Fitting a nanobody to ribonuclease P protein component 2

Near the end of our target's chain, a glutamate sits on a helix, one turn from a greasy methionine. The target is ribonuclease P protein component 2 from Thermoprotei, and the binder is a nanobody. Every structure and every verdict on binding here is computed, not measured.

The target sequence: MKKIKERKRYLIFKIVGNIEIDKKELDSKISAVIKRLYGIQGLVHSGYKLMVYNRHTKTGIIRCNHKDLDLVRSSLLFLPNVINSGDVNVITIKTSGTLSKAMKSLEKT

The starting nanobody: QVQLQESGGGLVQAGGSLRLSCAASGNILSRYYRGWYRQAPGKEREFVAAIRLSGRTDYADSVKGRFTISRDNAKNTVYLQMNSLKPEDTAVYYCASAFGLYWGQGTQVTVSS

In silico complex, binder last:
């Protein structure tokens, strides 16, 4: 049983390319990639959550446990392979330790 | 931890004006990306307008030039001034903060011809 408080990290990302996707579908596809690469255990223990997504700017915030930031980053690099669009890429804009700082960063996009 | 309350909805004739208010309370997330969205019967909720902490504003093309979003930081309240209203503006209007992390209950706007 884990006794240590899980620190959270917030990853601000942008989807680049010609795609129309809403938050629900994006969340489903990211979850599927994490499961494919790291199993259901990876998805559950990473603390992955798609907090917000602005479909107009194609930017959003993912929360995860601090120790699993690389799991999420690698999953986002693979995400174009499960999105049925040829010229889509996902970039990481910034990471932060608090949701409020992540929101401030998201507003600049 | 964030509460949003809309007010100011109602019935108005086409060409008229209406001003919606959204009072917010709670932590700092109540202040980021304050926005208005609307949902007409049988349609998906759509973006209307937003104001960022910096004061920069965004508008849907369908409302540009007719609607103006503004805020009063002291009251943690945002406003949507809706001018030159059309029947197609009829919808439930929702305010939101933090890119839709928090939502109000909605206020009905009905524009009669």
């Amino acid at each position: 049983m884990k006794k240590i408080k899980e620190r959270k990290r917030y990853l601000i990302f942008k989807i680049v390319g010609n795609i129309e996707i809403d938050k629900k579908e994006l969340d489903s596809k990211i979850s599927a990639v994490i499961k494919r690469l790291y199993g259901i255990q990876g998805l559950v223990h990473s603390g992955y959550k798609l907090m917000v997504y602005n479909r107009h700017t194609k930017t959003g915030i993912i929360r995860c446990n601090h120790k699993d930031l690389d799991l999420v980053r690698s999953s986002l690099l693979f995400l174009p392979n499960v999105i049925n669009s040829g010229d889509v890429n996902v970039i990481t804009i910034k990471t932060s330790g608090t949701l409020s700082k992540a929101m401030k960063s998201l507003e600049k996009t | 931890q964030v509460q949003l309350q809309e007010s100011g909805g109602g019935l108005v004739q086409a060409g008229g004006s209406l001003r919606l208010s959204c009072a917010a309370s709670g932590n700092i997330l109540s202040r980021y990306y304050r926005g208005w969205y609307r949902q007409a019967p049988g349609k998906e909720r759509e973006f209307v307008a937003a104001i960022r902490l910096s004061g920069r504003t965004d508008y849907a093309d369908s409302v540009k030039g007719r609607f103006t979003i503004s805020r009063d930081n002291a009251k943690n309240t945002v406003y949507l001034q809706m001018n030159s209203l059309k029947p197609e503006d009829t919808a439930v209007y929702y305010c939101a903060s933090a890119f839709g992390l928090y939502w109000g209950q909605g206020t009905q706007v009905t524009v009669s011809s």

We number straight along each chain, without an antibody numbering scheme, so those target residues are E107 and M103. At the outset, the binder's Y33, R52 and L53 hydrogen-bond with E107, while its L29, Y32, A98 and L101 gather around M103. Binder F99 spans the gap from this helix to a neighbouring target strand. Each variant is compared with the parent sequence, meaning the best design so far.

The A98W variant is one to drop; it is predicted to bind far worse. The binder's alanine, in CDR3, rests against target M103. With tryptophan there, no reliable binding arrangement emerges, which suggests too little room for a large ring.

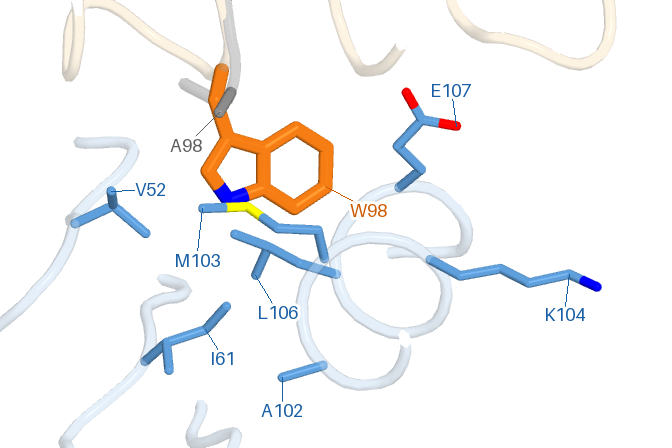
A98W is overlaid on the parent's pose near target M103, L106 and E107, with the old side chain gray, the new one orange and target residues blue. Dashes in these pictures mark polar contacts in a single prediction; the description keeps to bonds found in a majority of the models.

The short version for L53N/F99S/L101I: likely much worse binding. In the parent sequence, L53 in CDR2 bonds through its backbone to target E107, F99 lies against target V52, N54, L106 and E107, and L101 meets target V52 and M103. The variant cannot be placed with confidence. Losing the bridging ring is a plausible cause, though the three replacements are not separated.

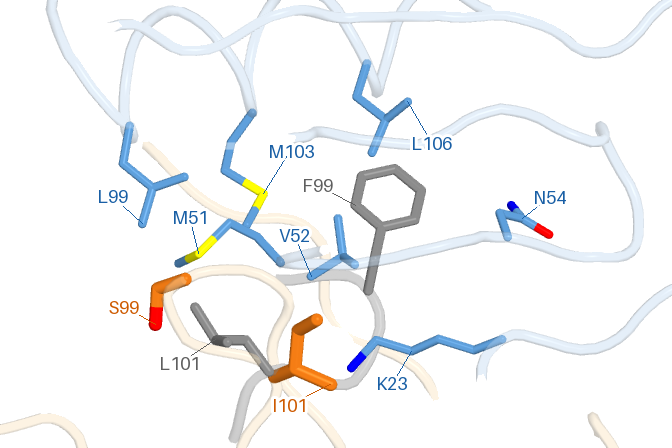
L101I and F99S are overlaid on the parent's pose beside target V52, N54, M103 and L106.

The binder is altered by I28T/R52K/A98G, and its predicted grip stays about as it was. Threonine gives up a glancing contact with target S100, lysine keeps arginine's hydrogen bond to the target's E107 backbone, and glycine only grazes target V52 and M103. Elsewhere, framework E44 gains a salt bridge to target R55, and binder Y33 takes over from F99 against target N54. Gains and losses may cancel, and we keep the parent sequence.

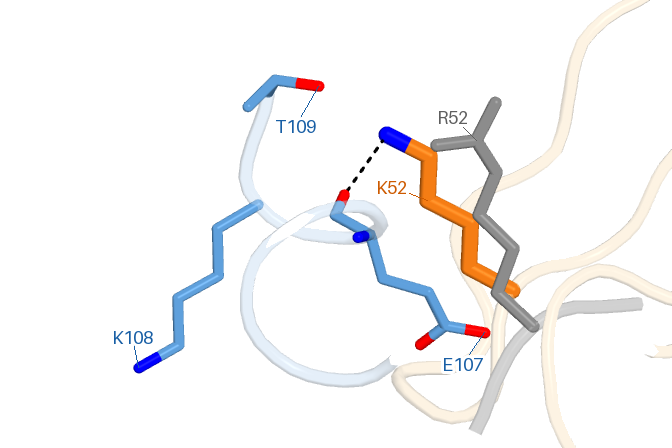
R52K is shown with target E107, K108 and T109.

If we introduce L101R, what we see is tighter predicted binding. This CDR3 position leaves target M103, stays against V52 and gains a hydrogen bond to the backbone of M51. Arginine seems to suit the strand, offering a greasy stem and a tip that donates hydrogen bonds. The binder's Y33 also meets target T57, while framework Y37 bonds to target N54 and framework F47 leans on target H56. This becomes the parent sequence.

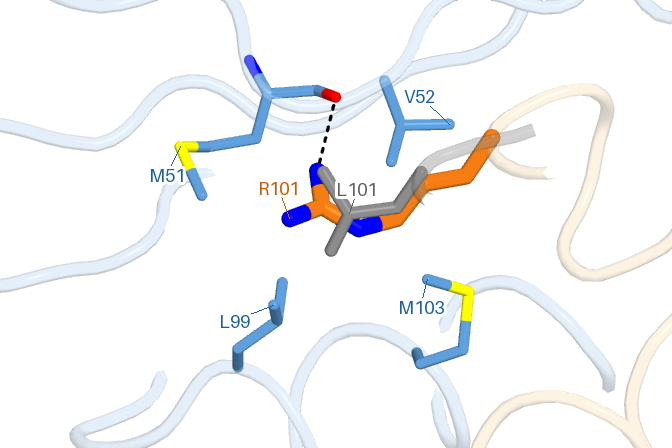
L101R is shown with target M51, V52, L99 and M103.

The Y32F/L53E/F99Y variant's engagement with the target likely fades sharply. All three original residues touch target E107, and the variant finds no dependable placement. A new glutamate beside that acidic residue could be repelled, but this variant alone cannot assign blame.

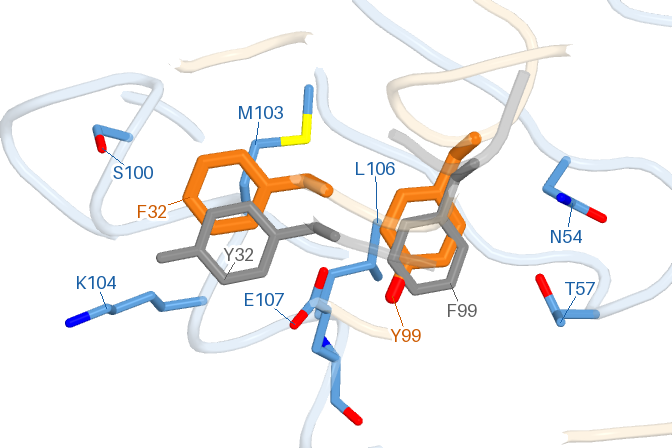
F99Y and Y32F are shown with target N54, M103, K104 and E107.

The L29P/Y33K/R52K variant is a discard, with far weaker binding expected. In the parent's CDR1, L29 covers target L99, S100 and M103, and Y33 rests on target T57; in CDR2, R52 bonds to the target backbone at E107 and T109. No convincing complex forms in the model. Since R52K is tolerated in an earlier combination, suspicion falls on proline constraining the loop or on losing the tyrosine ring.

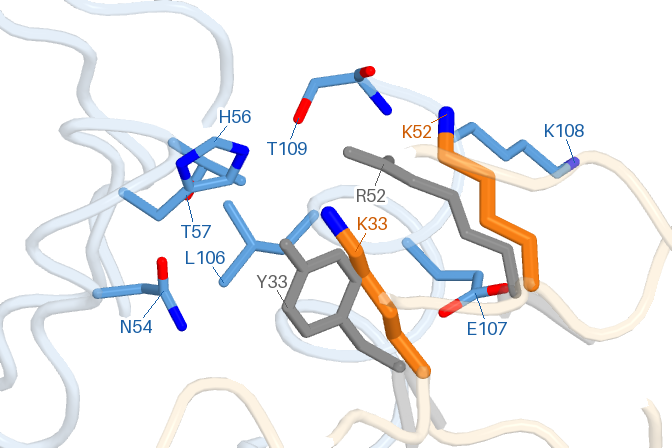
R52K and Y33K are overlaid on the parent's pose near target T57, E107 and T109.

The short version for Y32F/D58E/F99Y: likely better binding. Binder F32 keeps the tyrosine's contacts with target M103, K104 and E107, while E58, in CDR2, loses aspartate's hydrogen bond to target H56. Binder Y99 retains the ring's packing and exchanges a backbone bond to target N54 for hydrogen bonds to E107 and the backbone of L106 and E107. Binder R52 now reaches the target's L106 backbone too.

The added hydroxyl is an attractive explanation, though it is not isolated. Both aromatic replacements also appear in the L53E combination, so that glutamate now looks like the earlier culprit. We carry Y32F/D58E/F99Y forward.

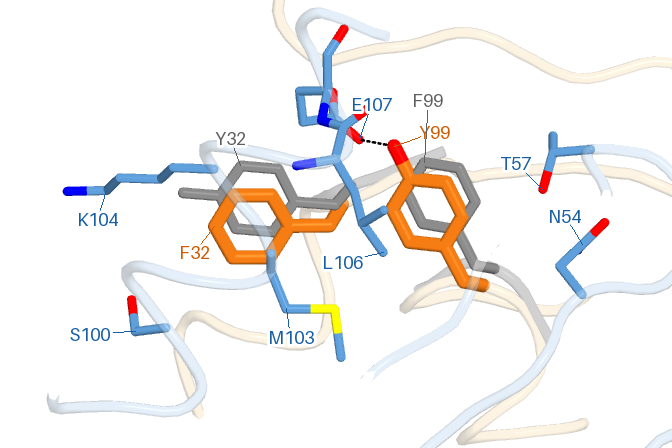
F99Y and Y32F are shown among target N54, M103, L106 and E107.

The binder is altered by R52N/Y99A, and its modelled grip is greatly loosened. Both original residues hydrogen-bond to the target backbone at L106 and E107, and without them the binder has no trustworthy position. Helix ends offer free carbonyls, and these shorter side chains probably cannot reach them; alanine also removes the ring's packing.

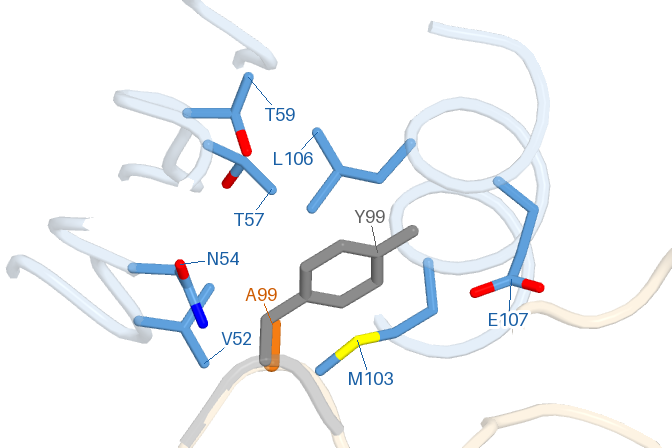
Y99A is overlaid on the parent's pose near target N54, M103, L106 and E107.

If we introduce I28N/R52Y/R56L, we see far looser predicted binding. Binder I28 only brushes target S100, but the CDR2 arginines bond to the target backbone, R52 at L106 and E107, and R56 at T109. The variant's placement is uncertain. Removing two flexible, positive donors near an acidic residue is a reasonable explanation.

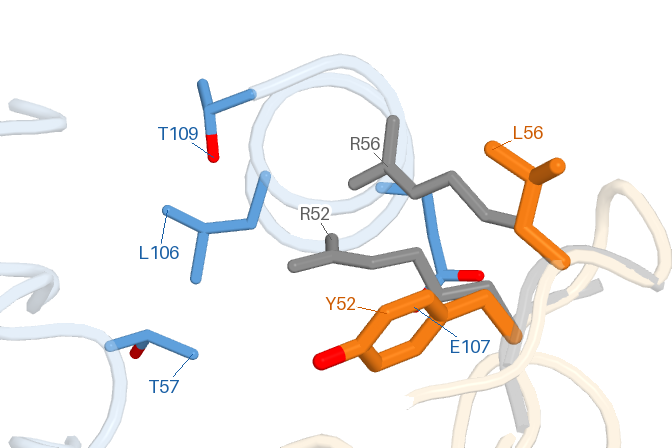
R52Y and R56L are overlaid on the parent's pose beside target L106, E107 and T109.

The I28R/L53I variant's engagement with the target likely intensifies. In CDR1, R28 loses the faint touch on target S100 and finds no lasting partner. Binder I53, like the leucine before it, lies against target E107 and bonds to it through its own backbone. The contacts do not explain the gain, but both replacements join the parent sequence.

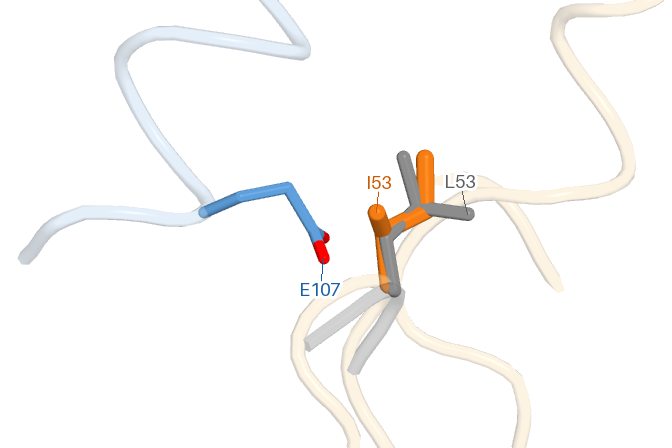
L53I is shown beside target E107.

The I53H/R56N variant is one to leave behind; it is predicted to bind worse. Histidine keeps the backbone bond to target E107 but loses isoleucine's packing there, and asparagine loses arginine's bond to the backbone of target T109. Either loss could weaken CDR2's hold.

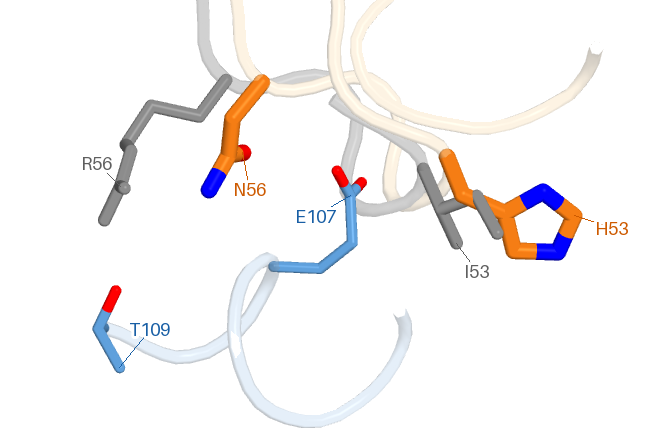
I53H and R56N are shown with target E107 and T109.

The short version for S30G: likely no change. Neither serine nor glycine at this CDR1 position makes a consistent contact with the target, and the parent sequence stands.

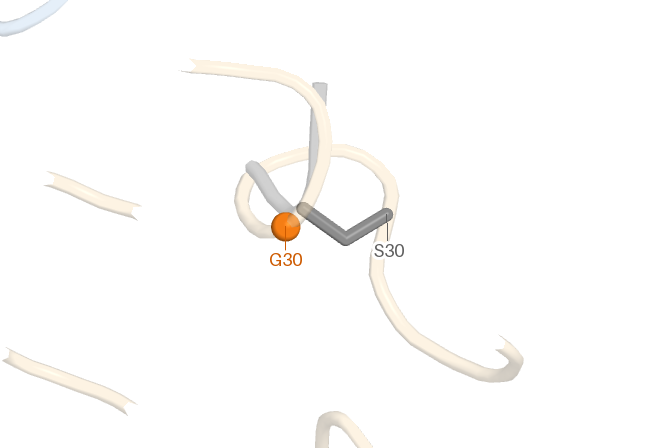
S30G is shown, with no target residue near enough to draw.

The binder is altered by F32L/S54Y/R56K, and its computed grip slackens a great deal. Leucine loses the ring's contact with target K104, and lysine merely skims target T109, where arginine makes a hydrogen bond. Binder Y99 also slips off target M103. The new tyrosine in CDR2 settles against target E107 and K108, where serine hardly reaches, but that added contact apparently does not compensate.

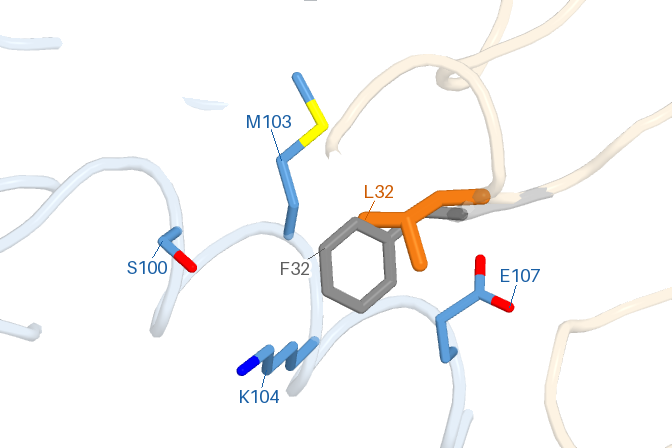
F32L is shown with target S100, M103, K104 and E107.

If we introduce Y33T/E58Q, we can expect much looser binding. In the parent sequence, Y33 rests on target T57 and bonds through its backbone to target E107, whereas E58 only grazes target H56 and T57. No clear binding mode remains. Both variants that replace Y33 fare badly, which points to its ring, although neither changes it alone.

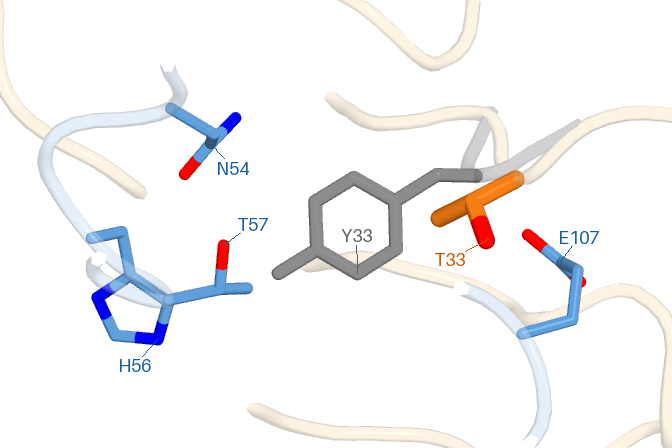
Y33T is overlaid on the parent's pose near target N54, H56, T57 and E107.

The F32Y/R101S variant's engagement with the target likely falls away steeply. Tyrosine keeps target M103 but loses K104 and E107. Serine leaves target M51 and V52 for K23 and the backbone of Y53. These shifts suggest that the binder sits differently without arginine's reach, although the restored hydroxyl may contribute.

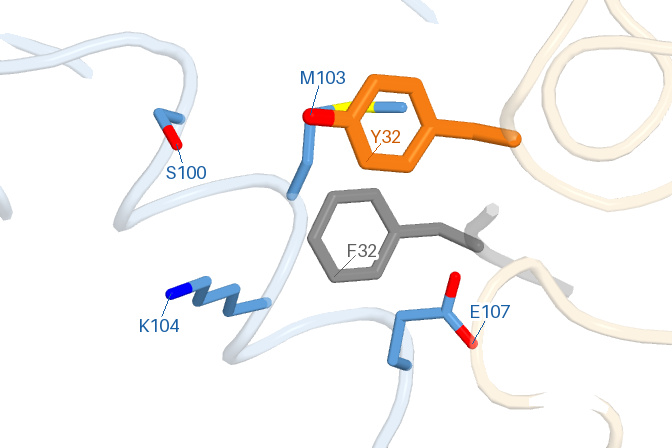
F32Y is shown with target S100, M103, K104 and E107.

The L29D/A98L/Y99D variant is a drop, with far poorer binding predicted. The parent's L29 covers target L99 and S100, its A98 meets target M103, and its Y99 links helix and strand. The variant has no well-defined placement. Acids against this partly greasy surface are probably costly, and leucine may crowd binder position 98 as tryptophan seems to.

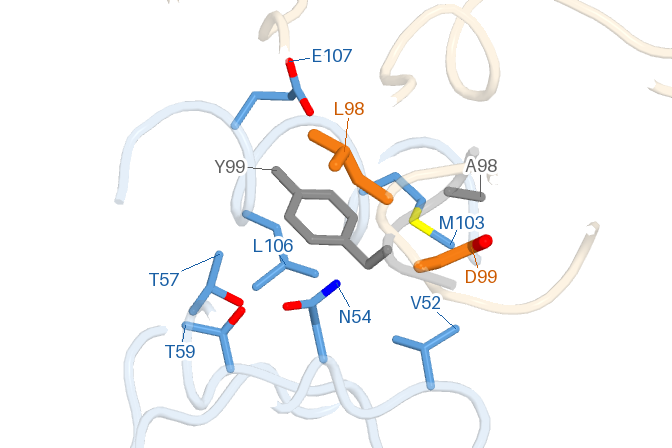
Y99D and A98L are overlaid on the parent's pose near target N54, M103, L106 and E107.

The best design overall carries I28R/Y32F/L53I/D58E/F99Y/L101R. It is predicted to bind far better than the starting nanobody, with a confidently modelled interface.

Its sequence: QVQLQESGGGLVQAGGSLRLSCAASGNRLSRFYRGWYRQAPGKEREFVAAIRISGRTEYADSVKGRFTISRDNAKNTVYLQMNSLKPEDTAVYYCASAYGRYWGQGTQVTVSS

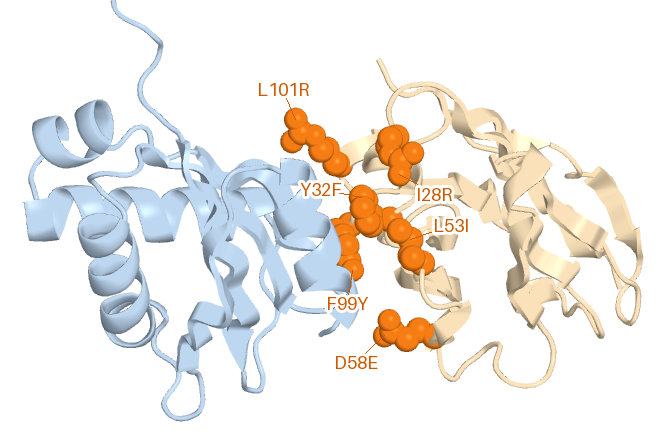
The whole complex shows the target in pale blue and the binder in pale orange, with side chains that differ from the start as orange spheres.

So what does this target want? The predictions favor hydrogen-bond donors around the end of its helix, from L106 to T109: the binder's Y99, a long basic residue at 52 and arginine at 56. They favor an aliphatic residue at binder position 53, against target E107. Along the helix, the preferred binder has leucine at 29, phenylalanine at 32 and something small at 98. On the strand side it has tyrosine at 33 and arginine at 101, the one gain shown by a single replacement, supported by framework Y37, E44 and F47.

The things to avoid in the binder are bulk at 98, acids at 29, 53 or 99, loss of the rings at 32, 33 or 99, and short side chains at 52, 56 or 101. Most of these warnings come from combined replacements, so they are inferences about what the predictions favor.